# Mutating a minibinder against Paenibacillus MazF

The target is the mRNA interferase MazF from Paenibacillus: MGLQRITTLFMRGESYWVELPDGEGSEQEGERPVLIVSNDYGNTFSPVVNVVPMTLEAKKPIPTHALIESSLGLQTVLCEQVMTVDKSRLLSKHLIFSPEDMFKVDKALFNVFFYQGS

The starting design was a 71-residue minibinder: SKERARRRFKLALSILADIEEGSNFERLKKEIKNDETMKRKIRKFVEAVEKGFDLTPEEQRGLERAEELVQ

Here is the predicted structure of the unmutated complex.
């Protein structure tokens, strides 16, 4: 049975490497870390998840960015770039966010929709 | 485009519904309690959604969360 593997595979607050399409002005390499922000019911039963990309590049501090410190250094979660991806694009696990890191992300996601004049 | 903006509004409602109830949403409510500029922006968002969108049940929950924030 693959049931147990499904229930532990993708969770809100887990970051994964993902293979992104070329040509969007992104970095030279095709793999990029993303954070899962969809709820765990959907993460279990849907073929897709909602994710936000992360970067090690220095970024302007704006309300839609969440700044996270990890063993790799300072990382920026670019919540304004939230997107839906098929689970098959998720590669290896990158990081697990603490509850306090997820609060910073939740605030930035909130600001995506209300700070930018939506 | 219009289509992209529409998808973005519907995604916003889903994300609002997904922000963990309890500490995170209640912390947001407290942070904006006296922020009239932010409340005005949220009210404009609610008006746009109510006038122009057919909502799924999940998106309706997100709308209810937005409405709570501006009370």
């Amino acid at each position: 049975m693959g049931l147990q593997r499904i229930t532990t595979l993708f969770m809100r607050g887990e970051s994964y490497w993902v293979e992104l399409p070329d040509g969007e002005g992104s970095e030279q390499e095709g793999e990029r870390p993303v954070l899962i922000v969809s709820n765990d019911y959907g993460n279990t039963f849907s073929p897709v998840v909602n994710v936000v990309p992360m970067t090690l590049e220095a970024k302007k501090p704006i309300p839609t960015h969440a700044l996270i410190e990890s063993s790799l250094g300072l990382q920026t979660v670019l919540c304004e770039q939230v997107m839906t991806v098929d689970k098959s694009r998720l590669l290896s696990k990158h990081l697990i966010f603490s509850p306090e890191d997820m609060f910073k992300v939740d605030k930035a996601l909130f600001n995506v929709f209300f700070y930018q004049g939506s | 485009s219009k289509e992209r903006a529409r998808r973005r509004f519907k995604l916003a409602l889903s994300i609002l519904a997904d922000i963990e109830e309890g500490s995170n949403f209640e912390r947001l409510k407290k942070e904006i309690k006296n922020d009239e500029t932010m409340k005005r922006k949220i009210r404009k968002f609610v008006e746009a959604v109510e006038k122009g969108f057919d909502l799924t049940p999940e998106e309706q929950r997100g709308l209810e969360r937005a409405e709570e924030l501006v009370q």

All structures here were predicted, and every verdict on binding was computed from those models, not measured.

## Around target F110 and F113

The starting design served as the reference, the best design so far, against which a candidate was judged. The first mutation was L69A in binder helix 4, where the leucine had rested against target F110. Predicted binding was essentially unchanged, so the reference stayed. A69 made no lasting contact with the target. Since binder L16, L28, I32, M38 and I42 also surrounded F110, the leucine's share was probably dispensable.

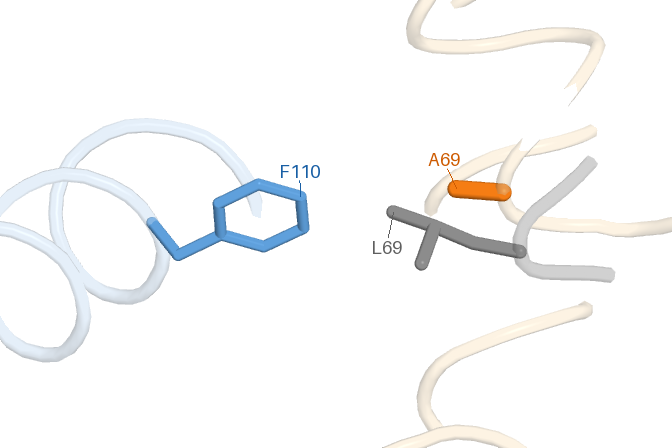
L69A beside target F110, with the old side chain in gray, the new one in orange and target residues in blue. In every panel, a dashed line is a polar contact in that particular model; only those that persist from model to model count as bonds in the text.

The next candidate combined R8H, D18H, L28D and I42E. Binder R8 had grazed target V112 and F113, D18 had hydrogen-bonded to target N39, L28 had packed against F110, and I42 against both F110 and F114. The set was predicted to bind far more weakly and was dropped. No reliable binding geometry emerged. Placing carboxylates against phenylalanine rings is a plausible cause, because burying a charge costs its hydration, but no single mutation could be blamed.

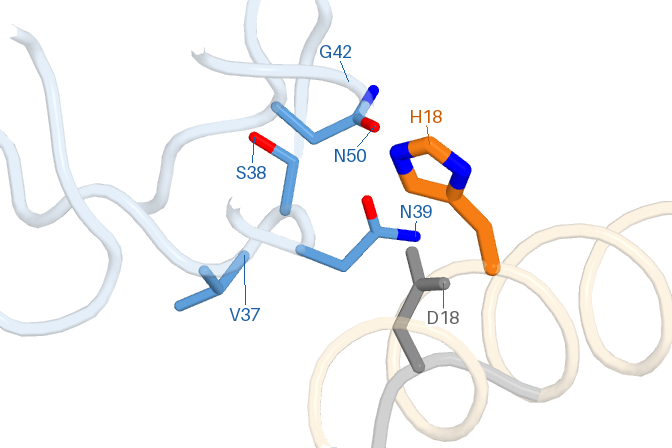
D18H with target V37, S38, N39, G42 and N50.

R8M replaced that same helix 1 arginine, at the fringe of target V112 and F113. It was predicted to be harmless but no improvement, and was not kept. The methionine settled against F113, a reasonable partner for a flexible nonpolar chain. This edge of the patch may have been too exposed for the contact to add much.

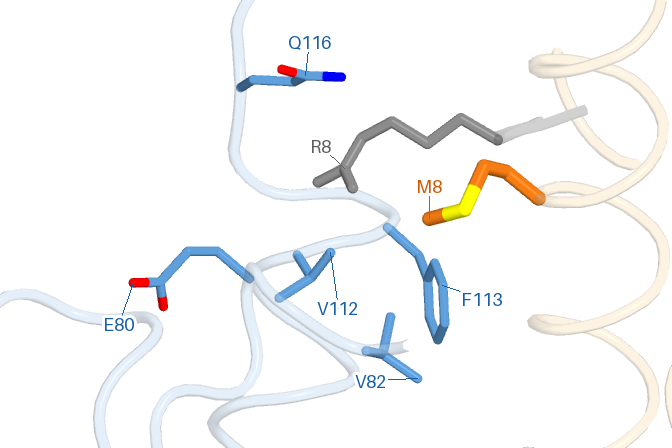
R8M with target E80, V82, V112, F113 and Q116.

E31A removed a helix 2 glutamate that had lain against target K107 and formed a salt bridge with it. Predicted affinity stayed about level, and the reference kept E31. The alanine lost touch with the target, while binder R8 picked up F113 and a hydrogen bond to the V112 backbone. Exposed salt bridges compete with water and often contribute little, which may have been the case here.

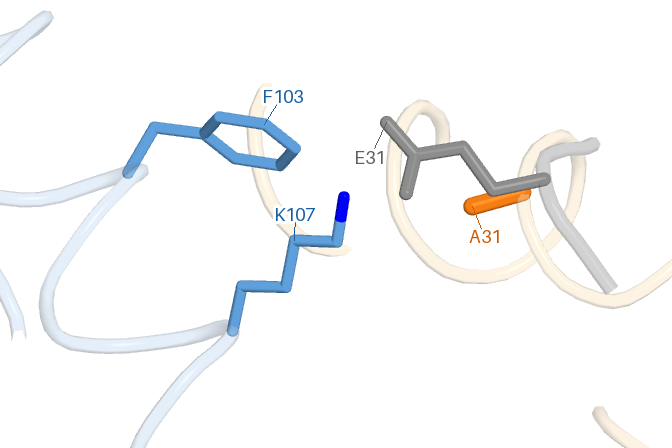
E31A with target F103 and K107.

## Binder helix 1 and its neighbors

I15Q, I32M, F45Y and E58H came as one candidate. Binder I15 had sat against target L109 and F113, I32 against F110 and F45 against F114, while E58 had only brushed N39. The combination was expected to reduce affinity and was set aside. Q15 exchanged its nonpolar contacts for hydrogen bonds to target R12 and the V37 backbone. M32, Y45 and H58 kept their predecessors' partners, and binder L16 lost F114. The new hydrogen bonds may not have repaid the lost packing, though any of the mutations could have contributed.

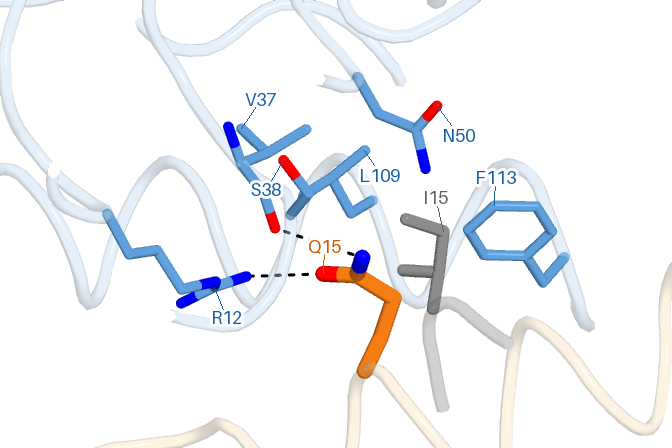
I15Q with target R12, V37, S38, N50, L109 and F113.

A12D put an aspartate in helix 1 where the alanine's methyl group had met target F113. The result was a large predicted loss, and the mutation was discarded. The complex could no longer be modelled with confidence. A larger, charged side chain probably had neither room nor a polar partner against that ring.

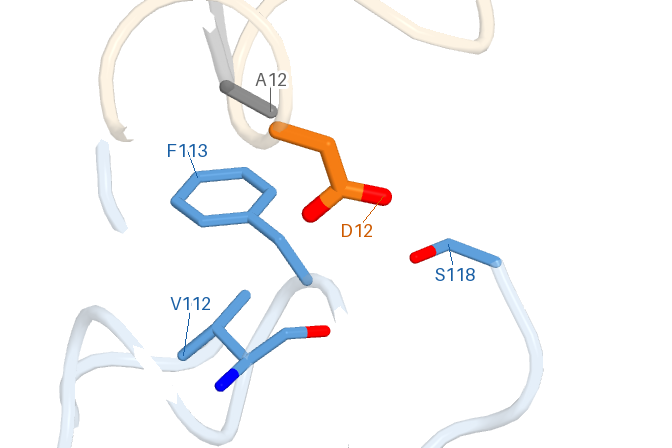
A12D, laid onto the reference's pose, with target V112, F113 and S118.

L11I swapped a helix 1 leucine, which had packed against target V82, for its isomer. The candidate was predicted to bind about as tightly as the reference and did not replace it. I11 leaned on target F113 instead. Elsewhere, binder R8 and E58 gained hydrogen bonds to the V112 backbone and N39, E31 reached F103, and L16 lost F114. Either aliphatic shape seemed acceptable at position 11.

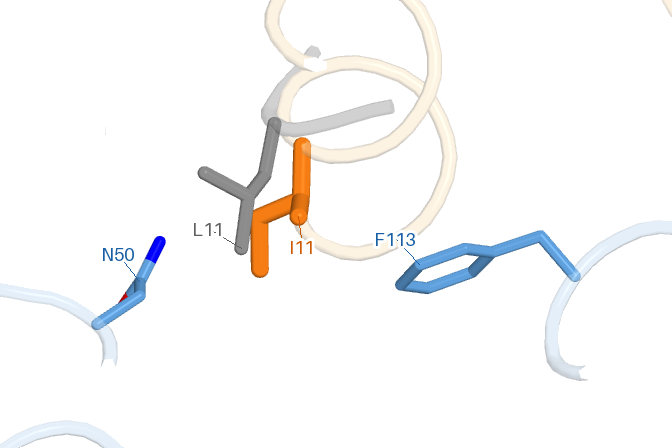
L11I with target N50 and F113, the old binder laid onto the new pose.

L16A shortened the helix 1 leucine that had spanned target F110 and F114. Predicted binding was reduced, so the leucine stayed. The model gave no dependable placement for the binder. Alanine probably left a gap beside the rings, and the contrast with L69A suggested that the leucines around F110 were not equally important.

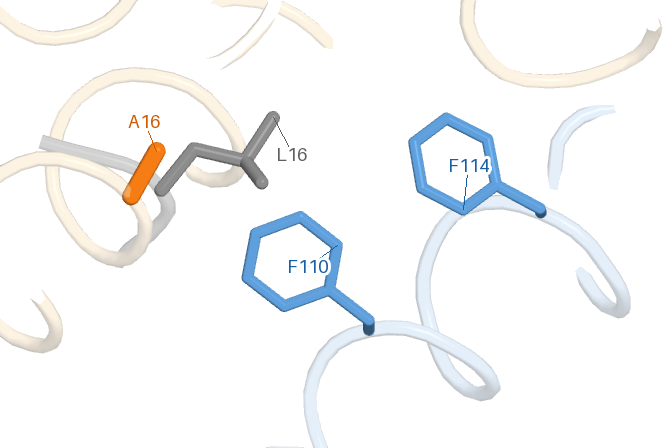
L16A with target F110 and F114.

A12M, I15N, R27V and L28W were then tried together. Binder A12 had touched target F113, I15 both L109 and F113, and L28 F110. R27 had formed a salt bridge with target E100 and lain against F103. This candidate was predicted to bind more weakly and was not adopted. Its docking was too uncertain to assign contacts. Crowding at 12 or 28, a polar group at 15 and the missing salt bridge were all possible causes.

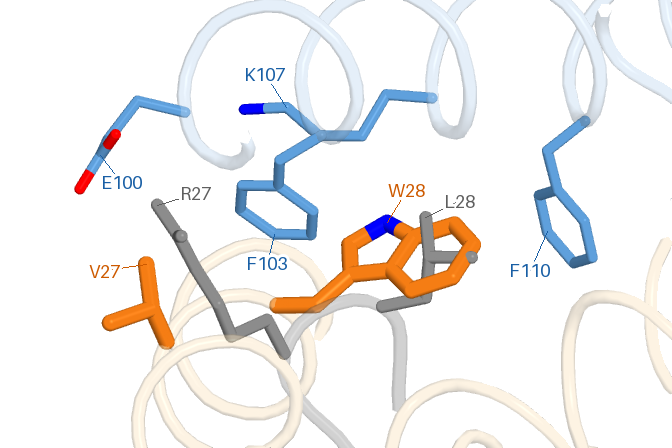
L28W and R27V with target E100, F103, K107 and F110.

## Helix 3 and target F114

I42V trimmed one carbon from the helix 3 isoleucine that had packed against target F110 and F114. It was expected to enhance affinity, and this candidate became the reference. Valine kept both partners, and binder R8 now packed against F113. The smaller side chain may have let the helices seat more comfortably while keeping the site nonpolar.

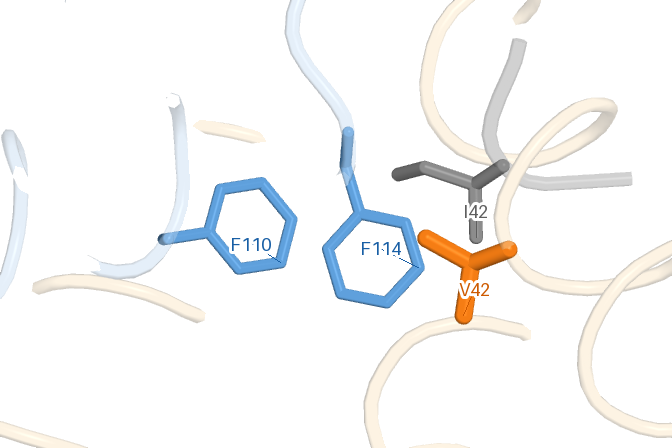
I42V with target F110 and F114.

F45Y, this time alone, added a hydroxyl to the binder ring that had rested on target F114. It was predicted to be strongly harmful and was left out. Y45 still packed against F114, so the contacts did not explain the loss. The hydroxyl may have lacked space or a hydrogen-bond partner, which would also fit the predicted loss for the earlier combination containing F45Y.

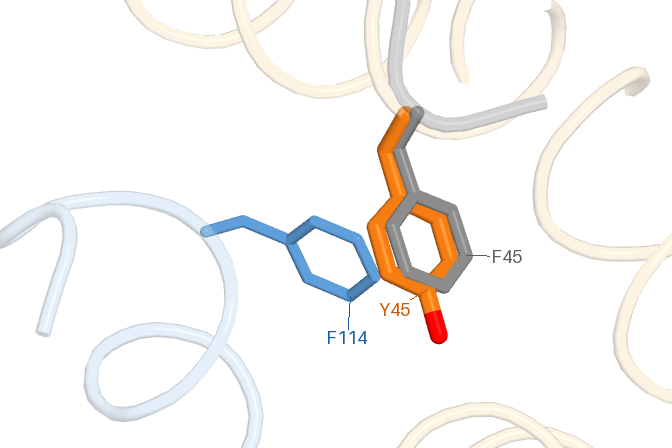
F45Y with target F114.

## Binder positions away from the contact surface

R65H changed a helix 4 arginine that had no persistent contact with the target. Predicted binding was improved, and H65 joined V42 in the reference. The histidine made no lasting contact either, but other contacts shifted. Binder N24 moved its hydrogen bond from target D106 to the P99 backbone, and binder E20 came against target R12, though also near the like charge of target D40. The effect was presumably indirect, perhaps through the packing of the binder's own helices.

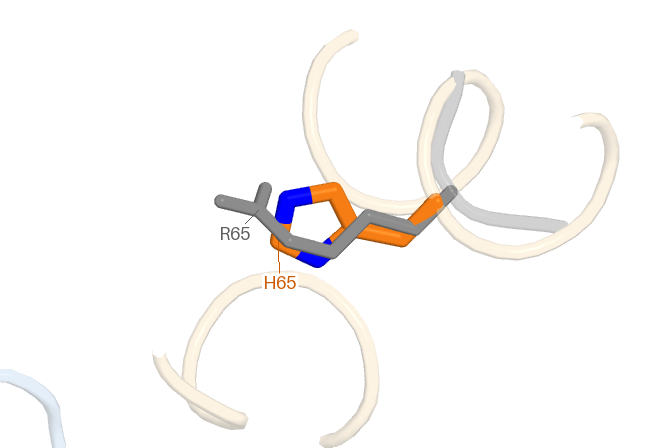
R65H, with no target residue close enough to be drawn.

K30E reversed the charge of a helix 2 lysine that had also stayed clear of the target. The prediction showed no real change in binding, and K30 was retained. Glutamate found no partner on MazF either, as would be expected if this position faced solvent.

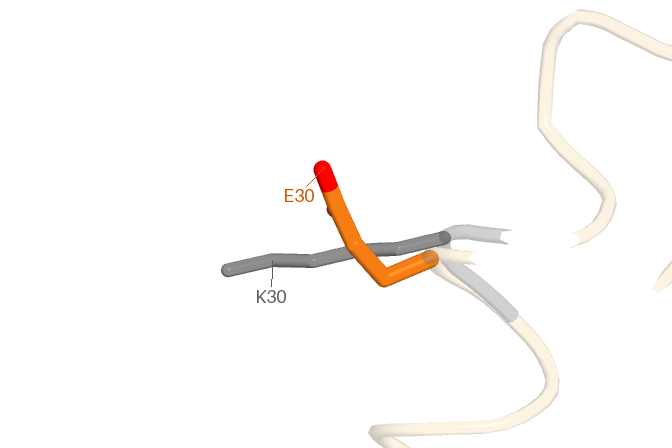
K30E, with no target residue near enough to show.

P57E replaced a helix 4 proline that had made no regular contact with MazF. This was expected to reduce affinity sharply, and the reference stood. E57 did not engage the target, but the shifts seen with R65H were undone: binder N24 returned to target D106, and E20 left R12 and D40. Proline often favors the first turn of a helix, so it may have helped position helix 4, although the contacts alone did not establish a cause.

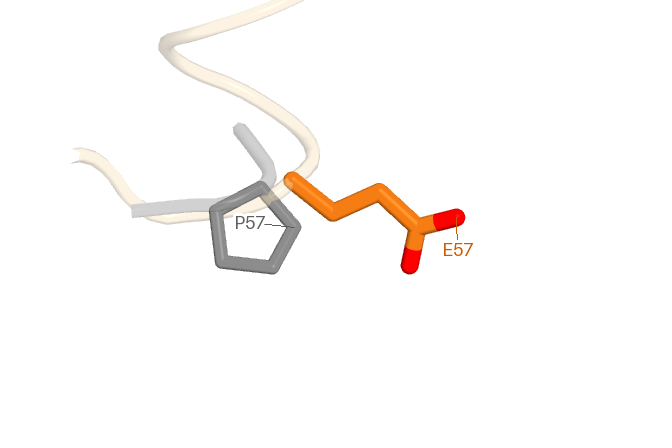
P57E, with no target residue within drawing range.

## The rim of the interface

D18G, T37K, M38V and E58I were introduced together. In the reference, binder D18 had packed against target V37 and S38 and hydrogen-bonded to N39 and N50, with its backbone bonded to R12. Binder T37 had no regular partner, M38 had covered target F110, F114 and Y115, and E58 had skimmed N39. The set gave a predicted gain, and all four mutations entered the reference.

G18 kept only the backbone hydrogen bond to R12, K37 grazed target S118, V38 retained just F110, and I58 packed against target Y41. Binder E20 moved away from R12 and D40, and E31 stopped packing against K107. The nonpolar contact with Y41 may have helped, as may relief from burying an aspartate, but the credit belonged to the group.

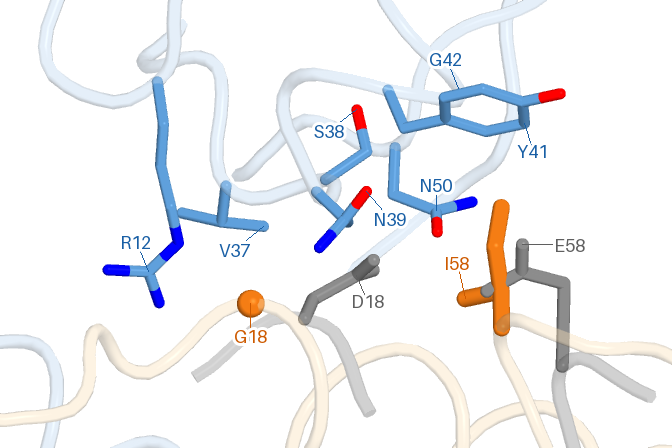
D18G and E58I with target R12, V37, S38, N39, Y41, G42 and N50.

E20P altered the loop after binder helix 1, where the glutamate by now had no stable target contact. It was predicted to be neutral and was not carried forward. Proline lightly touched target R12 and D106, and binder I15 gained contact with V37. The loop apparently tolerated the more rigid residue without profiting from it.

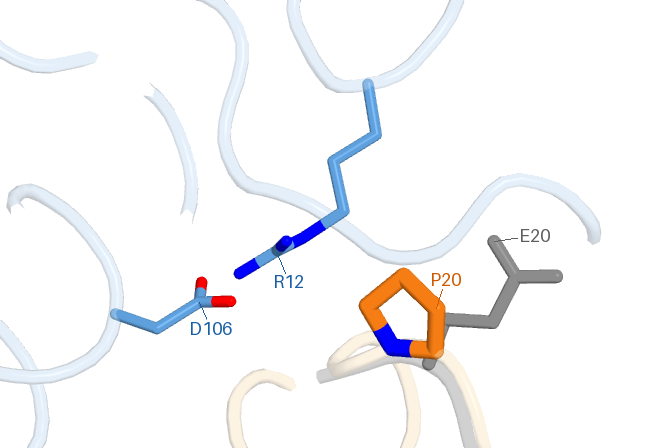
E20P with target R12 and D106.

R8E reversed the charge of the binder arginine, which in this reference hydrogen-bonded to the target V112 backbone and packed against F113. Predicted binding was about the same, so R8 remained. Glutamate lost the hydrogen bond and only skimmed F113. Together with R8M, this suggested that neither charge nor packing mattered much at position 8.

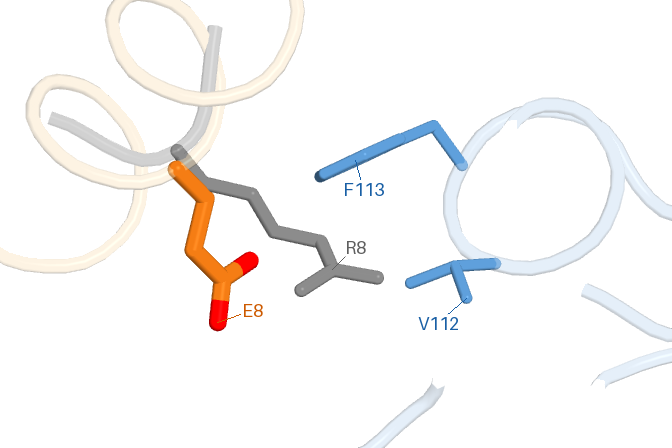
R8E with target V112 and F113.

K41R exchanged a helix 3 lysine that had lain along target F114 and hydrogen-bonded to the Y115 backbone. The candidate was predicted to bind neither more tightly nor more weakly, and the lysine was kept. Arginine hydrogen-bonded to the backbones of both F114 and Y115 and packed against Q116, but no longer against F114. These changes may have roughly cancelled.

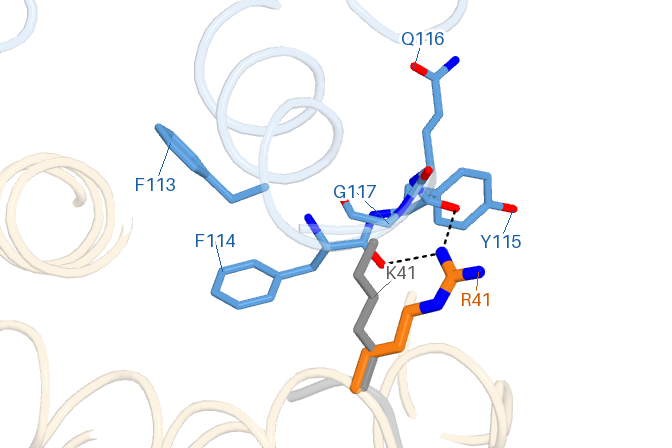
K41R with target F113, F114, Y115, Q116 and G117.

## The whole interface

The best design carried D18G, T37K, M38V, I42V, E58I and R65H. Its interface was modelled with confidence, and it was predicted to bind far more tightly than the starting design.

Final sequence: SKERARRRFKLALSILAGIEEGSNFERLKKEIKNDEKVKRKVRKFVEAVEKGFDLTPIEQRGLEHAEELVQ

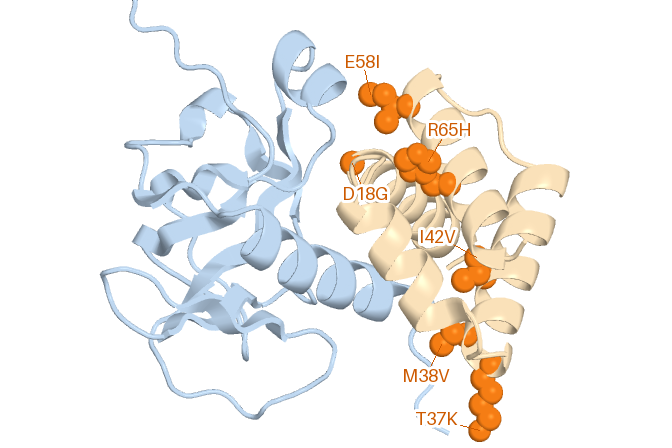
The final complex, with the target in pale blue, the binder in pale orange and side chains that differ from the start as orange spheres.

The predictions favored closely fitted nonpolar side chains over the target's F110, F113 and F114. On the binder, that meant a small residue at 12, leucine at 16, valine over isoleucine at 42 and phenylalanine at 45. I15, L28, I32 and V38 completed the patch, though they were never varied individually.

Around this core, the favored model paired binder R27 with target E100, N24 with the P99 backbone, K41 with the Y115 backbone, the G18 backbone with R12, and I58 with Y41. Binder positions 8, 11, 20, 30, 31, 41 and 69 tolerated the single substitutions tried, and extra hydrogen bonds alone were a poor guide to predicted affinity.

The predictions argued against charge in the aromatic patch, most directly at binder position 12, and against shrinking L16 or adding a hydroxyl to F45. They also favored proline at 57 and histidine at 65, so residues that do not touch MazF should not be assumed free to change.